# Shaping a nanobody against a HigA antitoxin

The target is a HigA family addiction module antitoxin from Alphaproteobacteria: MTKRKPALVSEILIEEFMKPMELTQAALAAAMGVQRKHVNELCNDHRNVTAATALILSRVFGTSPDFWLNVQRRSELWEAMHDPKEQAASSAQNR

The starting binder is a 121-residue nanobody: QWQLVESGGGLVQAGGSLRLSCTASGFTFPFDAMGWYRQTAGNEREWVAWILLNGSAFYADSVKGRFTISRDNAKNTVYLQMNSLKPEDTAVYYCAAYELNEEYGKGRKYWGQGTPVTVSS

Predicted complex (target, then binder):
């Protein structure tokens, strides 16, 4: 299992898409057909990616349909594995 | 071998129009984005426009309302229609393409060789 924290959805969105393409949050919101607040929340990790949002992102950027959900899932799994509560429950389960 | 080949540059009077095109060859799929940058002597390249795979277009403030970007995904070609040209639009125009490699999680830009545009006053 990874010992290194995987990239967040926000980090991939900003560093691999918005910055290289000179995209503002407003321009991305227009391309996605969502409110600017929606994009701001994605960029600040205040919103989970739903299946609908992931499909929109995949069409806008030409990624595979499941790319964004996989990014989110890896981060969520890593956080669960490194949460003291989850670590305690996992240790009890794995004996 | 991959190539991005620009065409359509030249000399035009202020107020005139030019249409640039750029065709990508040696690639097996459409780019996530295609776009244009420009550069004058002694300066860094300046972003002009991007167009995404779904056709959404974004422009630098200096060209909004005058330039229109479009793409033909089947031909892997991007176009820049430049209207109401000004002397300050004089530059070498570079085609750009952007591809994300999902296996490595990294994006890469590709650059053309440039096509000069001169707008005379």
């Amino acid at each position: 299992m990874t010992k290194r924290k995987p990239a967040l959805v926000s980090e991939i969105l900003i560093e691999e898409f918005m910055k290289p393409m000179e995209l503002t949050q407003a321009a991305l919101a227009a391309a996605m057909g969502v409110q600017r607040k929606h994009v701001n929340e994605l960029c600040n990790d205040h919103r989970n990616v739903t299946a609908a949002t992931a499909l929109i992102l995949s069409r806008v950027f030409g990624t595979s349909p499941d790319f964004w959900l996989n990014v989110q899932r890896r981060s969520e799994l890593w956080e669960a594995m490194h949460d003291p509560k989850e670590q305690a429950a996992s240790s009890a389960q794995n004996r | 071998q991959w190539q991005l080949v620009e065409s359509g540059g030249g000399l035009v009077q202020a107020g005139g129009s030019l249409r640039l095109s750029c065709t990508a060859s040696g690639f097996t799929f459409p780019f996530d984005a295609m776009g244009w940058y420009r550069q004058t002597a002694g300066n860094e390249r300046e972003w002009v426009a991007w167009i995404l795979l779904n056709g959404s277009a974004f422009y630098a403030d200096s060209v909004k309302g005058r330039f229109t970007i479009s793409r033909d995904n089947a031909k892997n070609t991007v176009y820049l229609q430049m209207n109401s040209l000004k002397p300050e639009d004089t530059a070498v125009y570079y085609c750009a393409a952007y591809e994300l490699n999902e296996e490595y999680g990294k994006g890469r830009k590709y650059w053309g060789q440039g096509t000069p545009v001169t707008v005379s006053s």

The site combines the target's helical residues E16, F17, V60, F61 and F67 with loops at P20 to L23 and G62 to S64. Numbering is sequential along each chain, with no antibody scheme. Every structure and binding effect here is predicted, and none is measured. Each candidate makes one replacement in the reference, the best binder so far.

## 1. Y98F

Q: Does Y98F gain or lose predicted affinity?

A: It loses a great deal. In CDR3, Y98 hydrogen-bonds to the target's E16 backbone and rests against E16, P20 and M21. Phenylalanine lacks the hydroxyl for that bond, which may matter in this setting, and the candidate has no reliable binding arrangement.

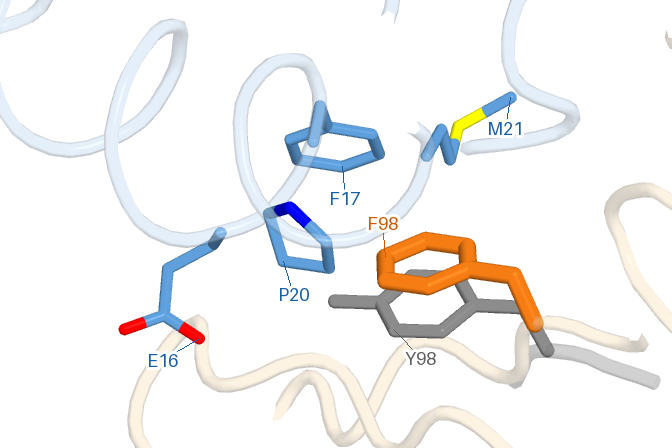
Y98F is shown near target E16, P20 and M21, with the old side chain gray, the new orange and target residues blue. Each close-up shows one of several predicted models, with close polar atoms joined by dashes; a bond that most other predictions lack is treated as absent in the text.

## 2. W50Y

Q: Is W50Y predicted to be harmful or helpful?

A: Very harmful, apparently. W50 in CDR2 lies against target M21 and E22 and hydrogen-bonds to the M21 backbone. Tyrosine's different shape may fit poorly, though the resulting complex is too uncertain to tell.

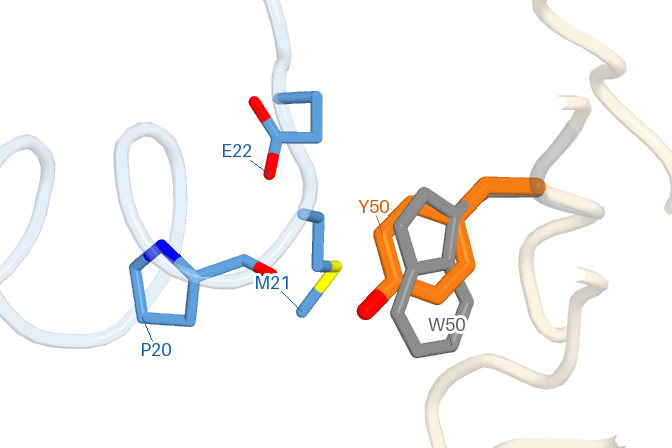
W50Y is overlaid on the earlier pose beside target M21 and E22.

## 3. L100M

Q: Is L100M modelled as affinity-enhancing, affinity-reducing or neutral?

A: Affinity-reducing. L100 in CDR3 nestles against target F17 and F67. With methionine, no dependable placement emerges, perhaps because a flexible chain suits these rings less well.

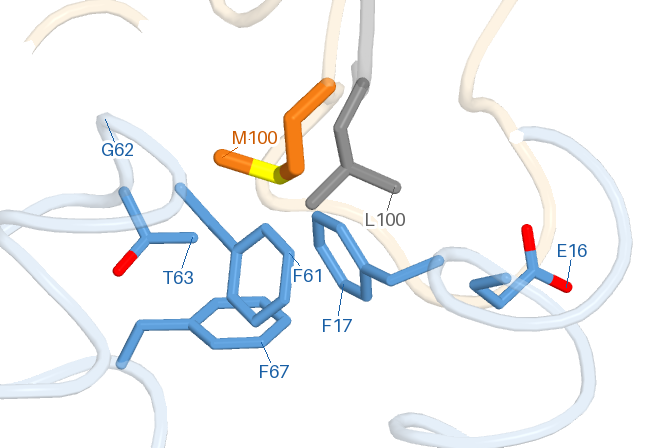
L100M is shown with target F17 and F67.

## 4. N54V

Q: Up, down or flat: predicted binding after N54V?

A: Flat, so the reference stays. Both side chains touch target V60 from CDR2, and binder L52 now leans on V60 too. Asparagine's amide seems dispensable.

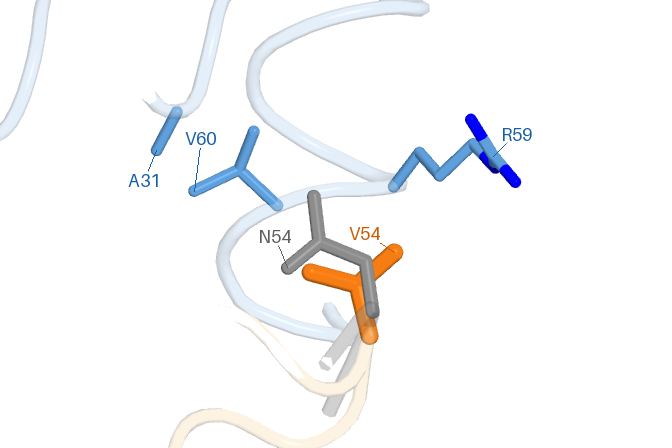
N54V is shown with target A31, R59 and V60.

## 5. N54E

Q: Would we expect N54E to bind less well than the reference?

A: Yes, much weaker binding is expected. The contact with target V60 gives way to an uncertain complex. Since valine is tolerated, the trouble may be glutamate's length or its charge beside a nonpolar residue.

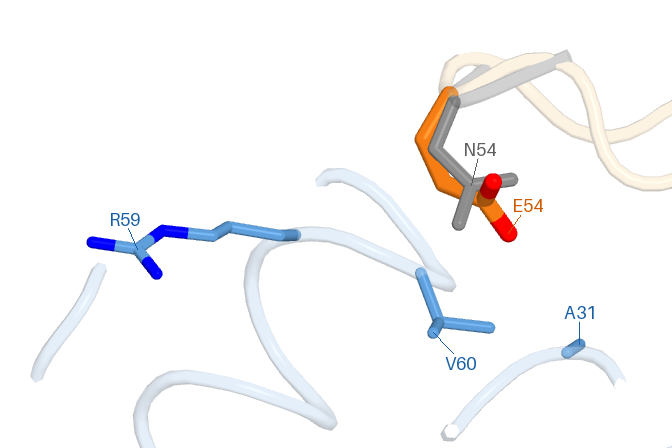
N54E is overlaid on the earlier pose near target R59 and V60.

## 6. L52I

Q: Does L52I gain or lose computed affinity?

A: It loses heavily. L52 in CDR2 only grazes target M21, A31 and V60, yet the isoleucine candidate cannot be placed reliably. Such light contacts do not explain the loss.

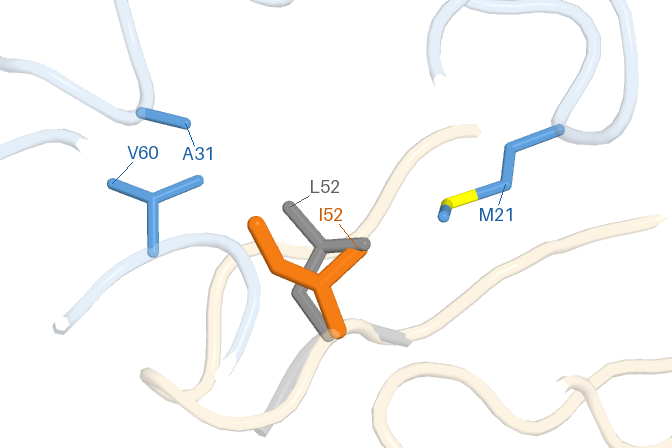
L52I is overlaid on the earlier pose near target M21, A31 and V60.

## 7. K109W

Q: Does the prediction make K109W harmful or helpful?

A: Severely harmful, it seems. K109 in CDR3 lies along target P20 and hydrogen-bonds to its backbone. A bulky, rigid ring probably cannot copy lysine's reach, and no convincing complex results.

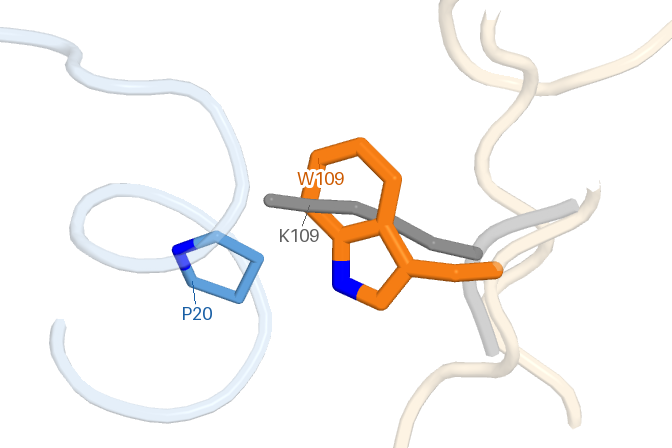
K109W is overlaid on the earlier pose beside target P20.

## 8. Y98A

Q: Should we class Y98A as enhancing, reducing or neutral for predicted affinity?

A: Strongly reducing. A methyl group replaces the ring that meets target E16, P20 and M21, plausibly leaving too little to pack with. The binder's position becomes uncertain.

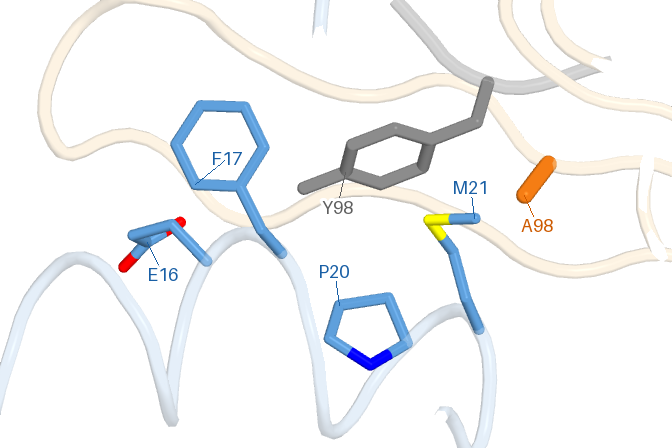
Y98A is shown with target E16, P20 and M21.

## 9. E102D

Q: Is modelled binding up, down or flat after E102D?

A: Far down. E102 in CDR3 contacts target T63, S64 and F67, hydrogen-bonding to both backbone and side chain of S64. Aspartate keeps the charge but yields no trustworthy arrangement, suggesting that it is too short.

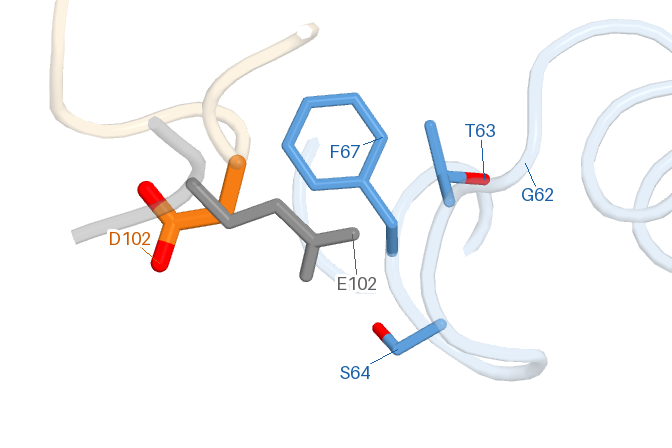
E102D is overlaid on the earlier pose near target T63, S64 and F67.

## 10. Y98K

Q: Would one anticipate weaker binding from Y98K?

A: Yes, far weaker binding is predicted, with no clear docking position. Lysine may be a poor substitute because it brings a charge where tyrosine covers the target's nonpolar P20 and M21.

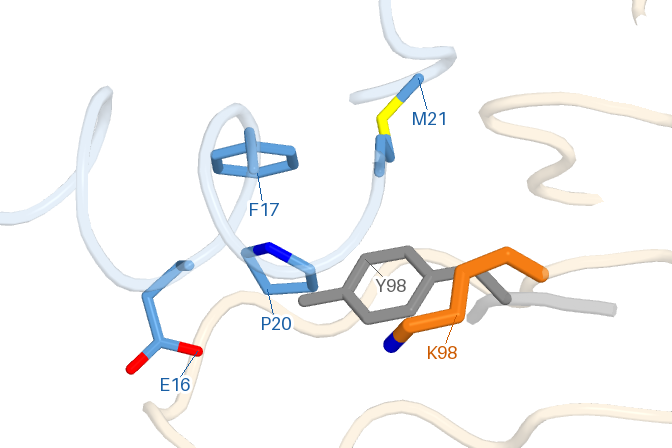
Y98K is shown with target E16, P20 and M21.

## 11. L52D

Q: Is predicted affinity gained or lost with L52D?

A: Much is lost. Leucine brushes target M21, A31 and V60, nonpolar company in which a carboxylate could be costly. The new complex is too doubtful to confirm this.

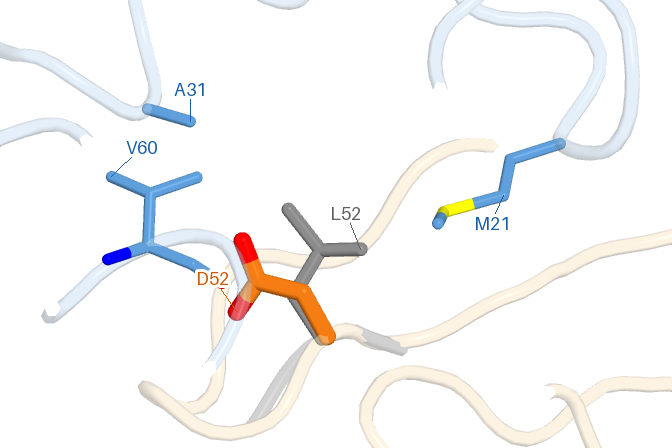
L52D is overlaid on the earlier pose near target M21, A31 and V60.

## 12. D32N

Q: Is D32N computed to harm or help?

A: It helps greatly, apparently, and becomes the reference. In CDR1, D32 rests on target F61, whereas N32 hydrogen-bonds to that residue's backbone. An amide can donate a hydrogen bond where a carboxylate cannot, and shedding the charge may also ease burial.

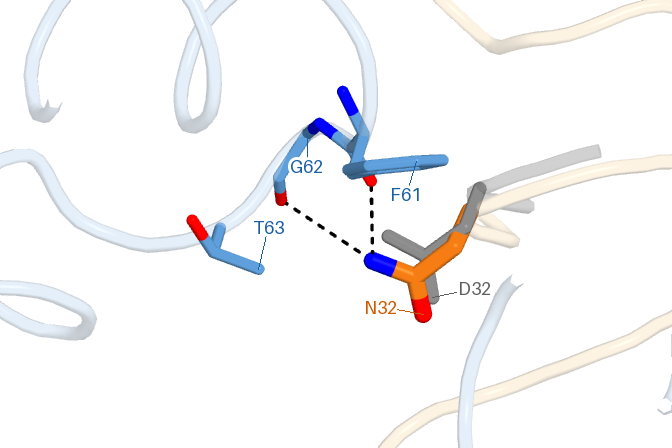
D32N is shown with target F61, G62 and T63.

## 13. Y98V

Q: Is Y98V enhancing, reducing or neutral for modelled affinity?

A: About neutral, and Y98 stays. Valine keeps the contact with target M21 but gives up E16 and P20. Meanwhile binder N32 meets target F17, binder L52 meets target M21, and binder Y37 hydrogen-bonds to the target's P20 backbone, perhaps compensating.

Tyrosine is therefore not always required. Because this candidate carries N32 and the earlier ones at position 98 do not, we cannot separate valine's merits from its background.

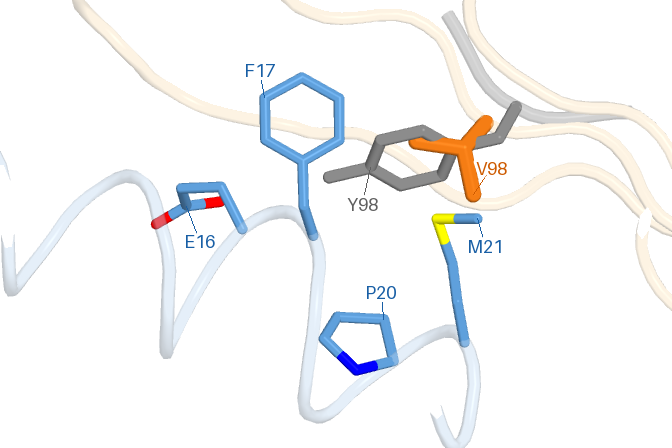
Y98V is shown with target E16, F17, P20 and M21.

## 14. F58Y

Q: Up, down or flat: computed binding after F58Y?

A: Up, and the reference is now D32N/F58Y. This CDR2 ring still touches target M21 and L23, while adding A27 and a hydrogen bond to the M21 backbone. The new hydroxyl probably helps anchor it. Binder W50 and S56 also gain contact with target E22 and A31, respectively.

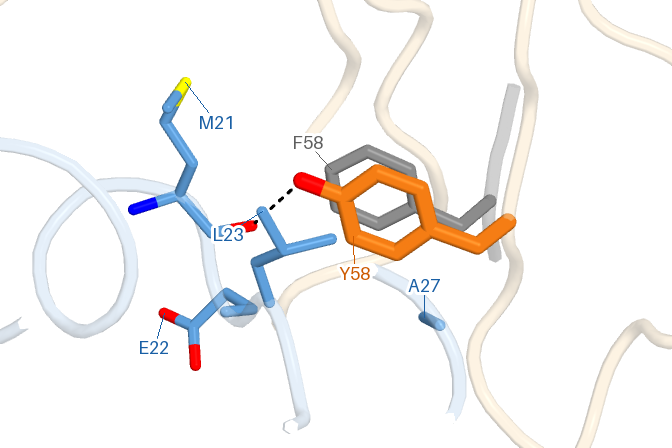
F58Y is shown with target M21, L23 and A27.

## 15. L52G

Q: Should we expect L52G to bind less well than the reference?

A: Yes, a large drop is expected. By now L52 sits against target M21 and F61, while glycine holds no lasting contact. Binder N54, S56 and Y58 lose their packing against target V60, A31 and M21, respectively, suggesting that leucine supports CDR2. New contacts from binder N32 to the target's G62 backbone and binder Y98 to target F17 do not make up for it.

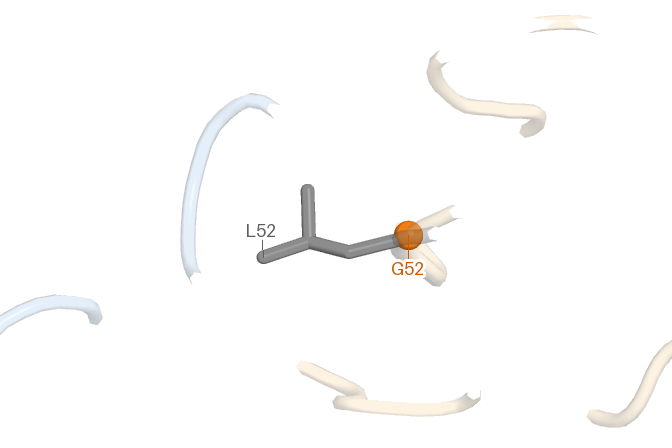
L52G is shown with the old binder overlaid on the new pose and no target residue close enough to draw.

## 16. F29Y

Q: Does F29Y gain or lose predicted affinity?

A: Neither, and the reference stands. Neither ring at this CDR1 position steadily engages the target, so the added hydroxyl presumably finds no partner there.

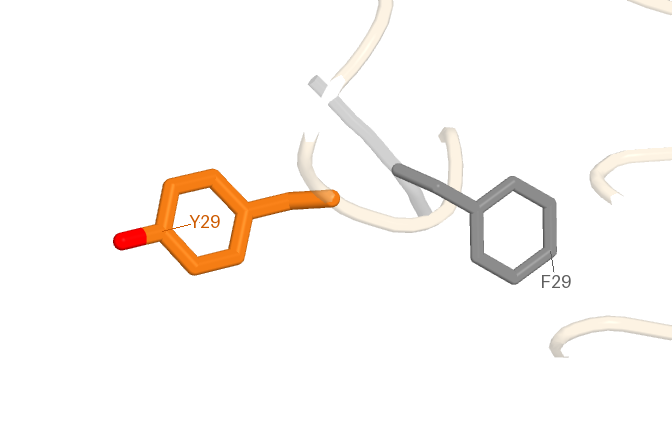
F29Y is shown with no target residue close enough to draw.

## 17. L53Y

Q: Is L53Y modelled as harmful or helpful?

A: Helpful, apparently, and it joins the reference. L53 in CDR2 touches target G62, while tyrosine also reaches F61. The backbones of binder Y53 and N54 now hydrogen-bond to the target's V60 backbone, and binder L52 meets target L23. The larger ring may seat the loop so that the main chains can pair.

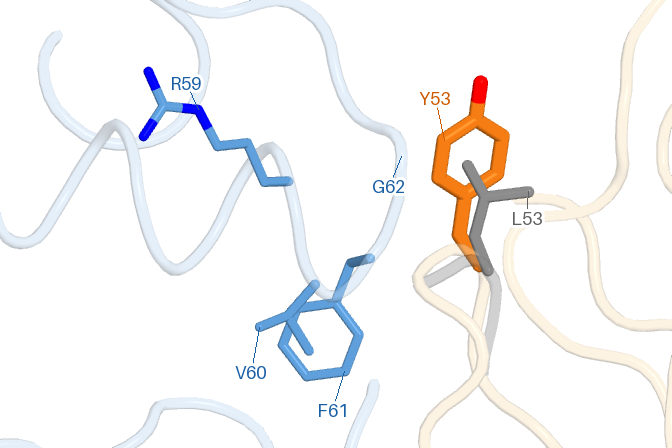
L53Y is shown with target V60, F61 and G62.

## 18. W50M

Q: How does W50M classify for predicted affinity: enhancing, reducing or neutral?

A: Roughly neutral, so W50 remains. Methionine still covers target M21 and E22, without the backbone hydrogen bond. Binder Y37 gains packing on target E22 and binder Y98 a hydrogen bond to target E16, while binder Y58 loses packing on M21. Methionine may adapt where tyrosine cannot, although the reference has also changed since W50Y.

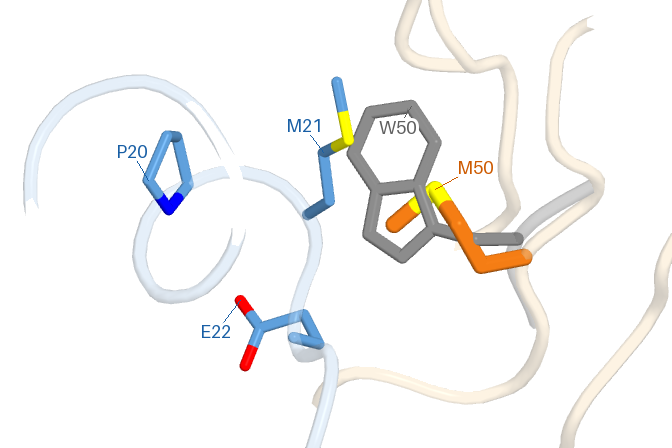
W50M is shown with target P20, M21 and E22.

## 19. L100F

Q: Does predicted binding go up, go down or stay flat after L100F?

A: It stays about flat, and L100 is kept. Phenylalanine retains target F17 and F67 and also touches E16. An added contact need not bring an advantage.

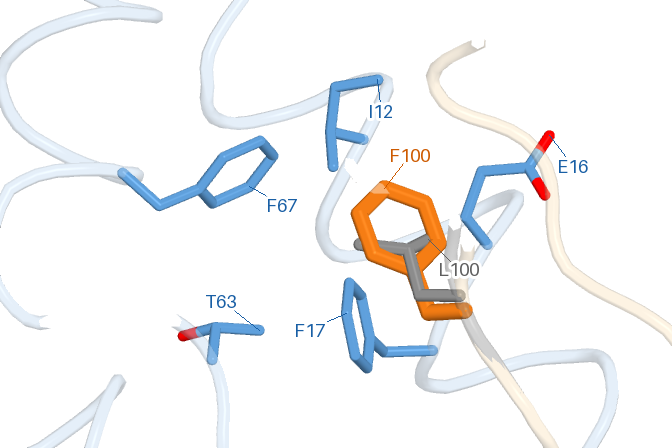
L100F is shown with target E16, F17 and F67.

## What the target wants

The best design overall is D32N/L53Y/F58Y, with a confidently modelled interface and far better predicted binding than the start: QWQLVESGGGLVQAGGSLRLSCTASGFTFPFNAMGWYRQTAGNEREWVAWILYNGSAYYADSVKGRFTISRDNAKNTVYLQMNSLKPEDTAVYYCAAYELNEEYGKGRKYWGQGTPVTVSS

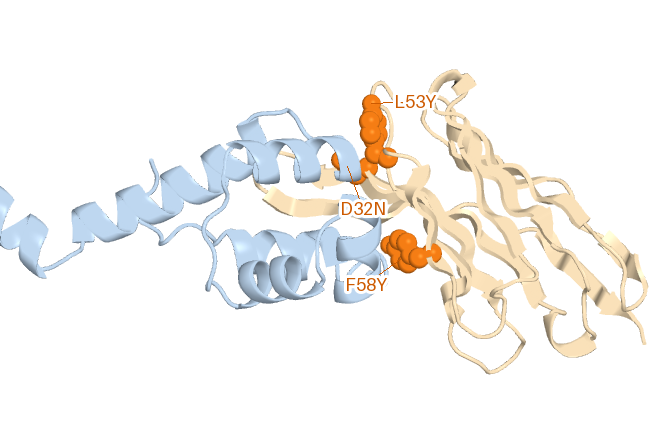
The final complex shows the target in pale blue and the binder in pale orange, with the D32N/L53Y/F58Y side chains as orange spheres.

The predictions favor a binder that covers the target's nonpolar side chains while hydrogen-bonding to its backbone. Around target V60 to G62, that means a neutral amide at binder position 32 and tyrosine at 53. Around target M21 to L23, it means tyrosine at 58, leucine at 52, and tryptophan or, in the final background, methionine at 50. Framework Y37 and W47 meet target E22.

In CDR3, the predictions favor leucine or phenylalanine at 100 against target F17 and F67, glutamate at 102 to reach target S64, and lysine at 109 beside target P20. Tyrosine suits 98, with valine comparable in a binder carrying N32. In the final model, binder K106 also forms a salt bridge with target E16.

They disfavor negative charge at binder positions 32, 52 and 54, isoleucine or glycine at 52, a shorter acid at 102 and tryptophan at 109. In the starting background at least, they also argue against tyrosine at 50, methionine at 100, and phenylalanine, alanine or lysine at 98.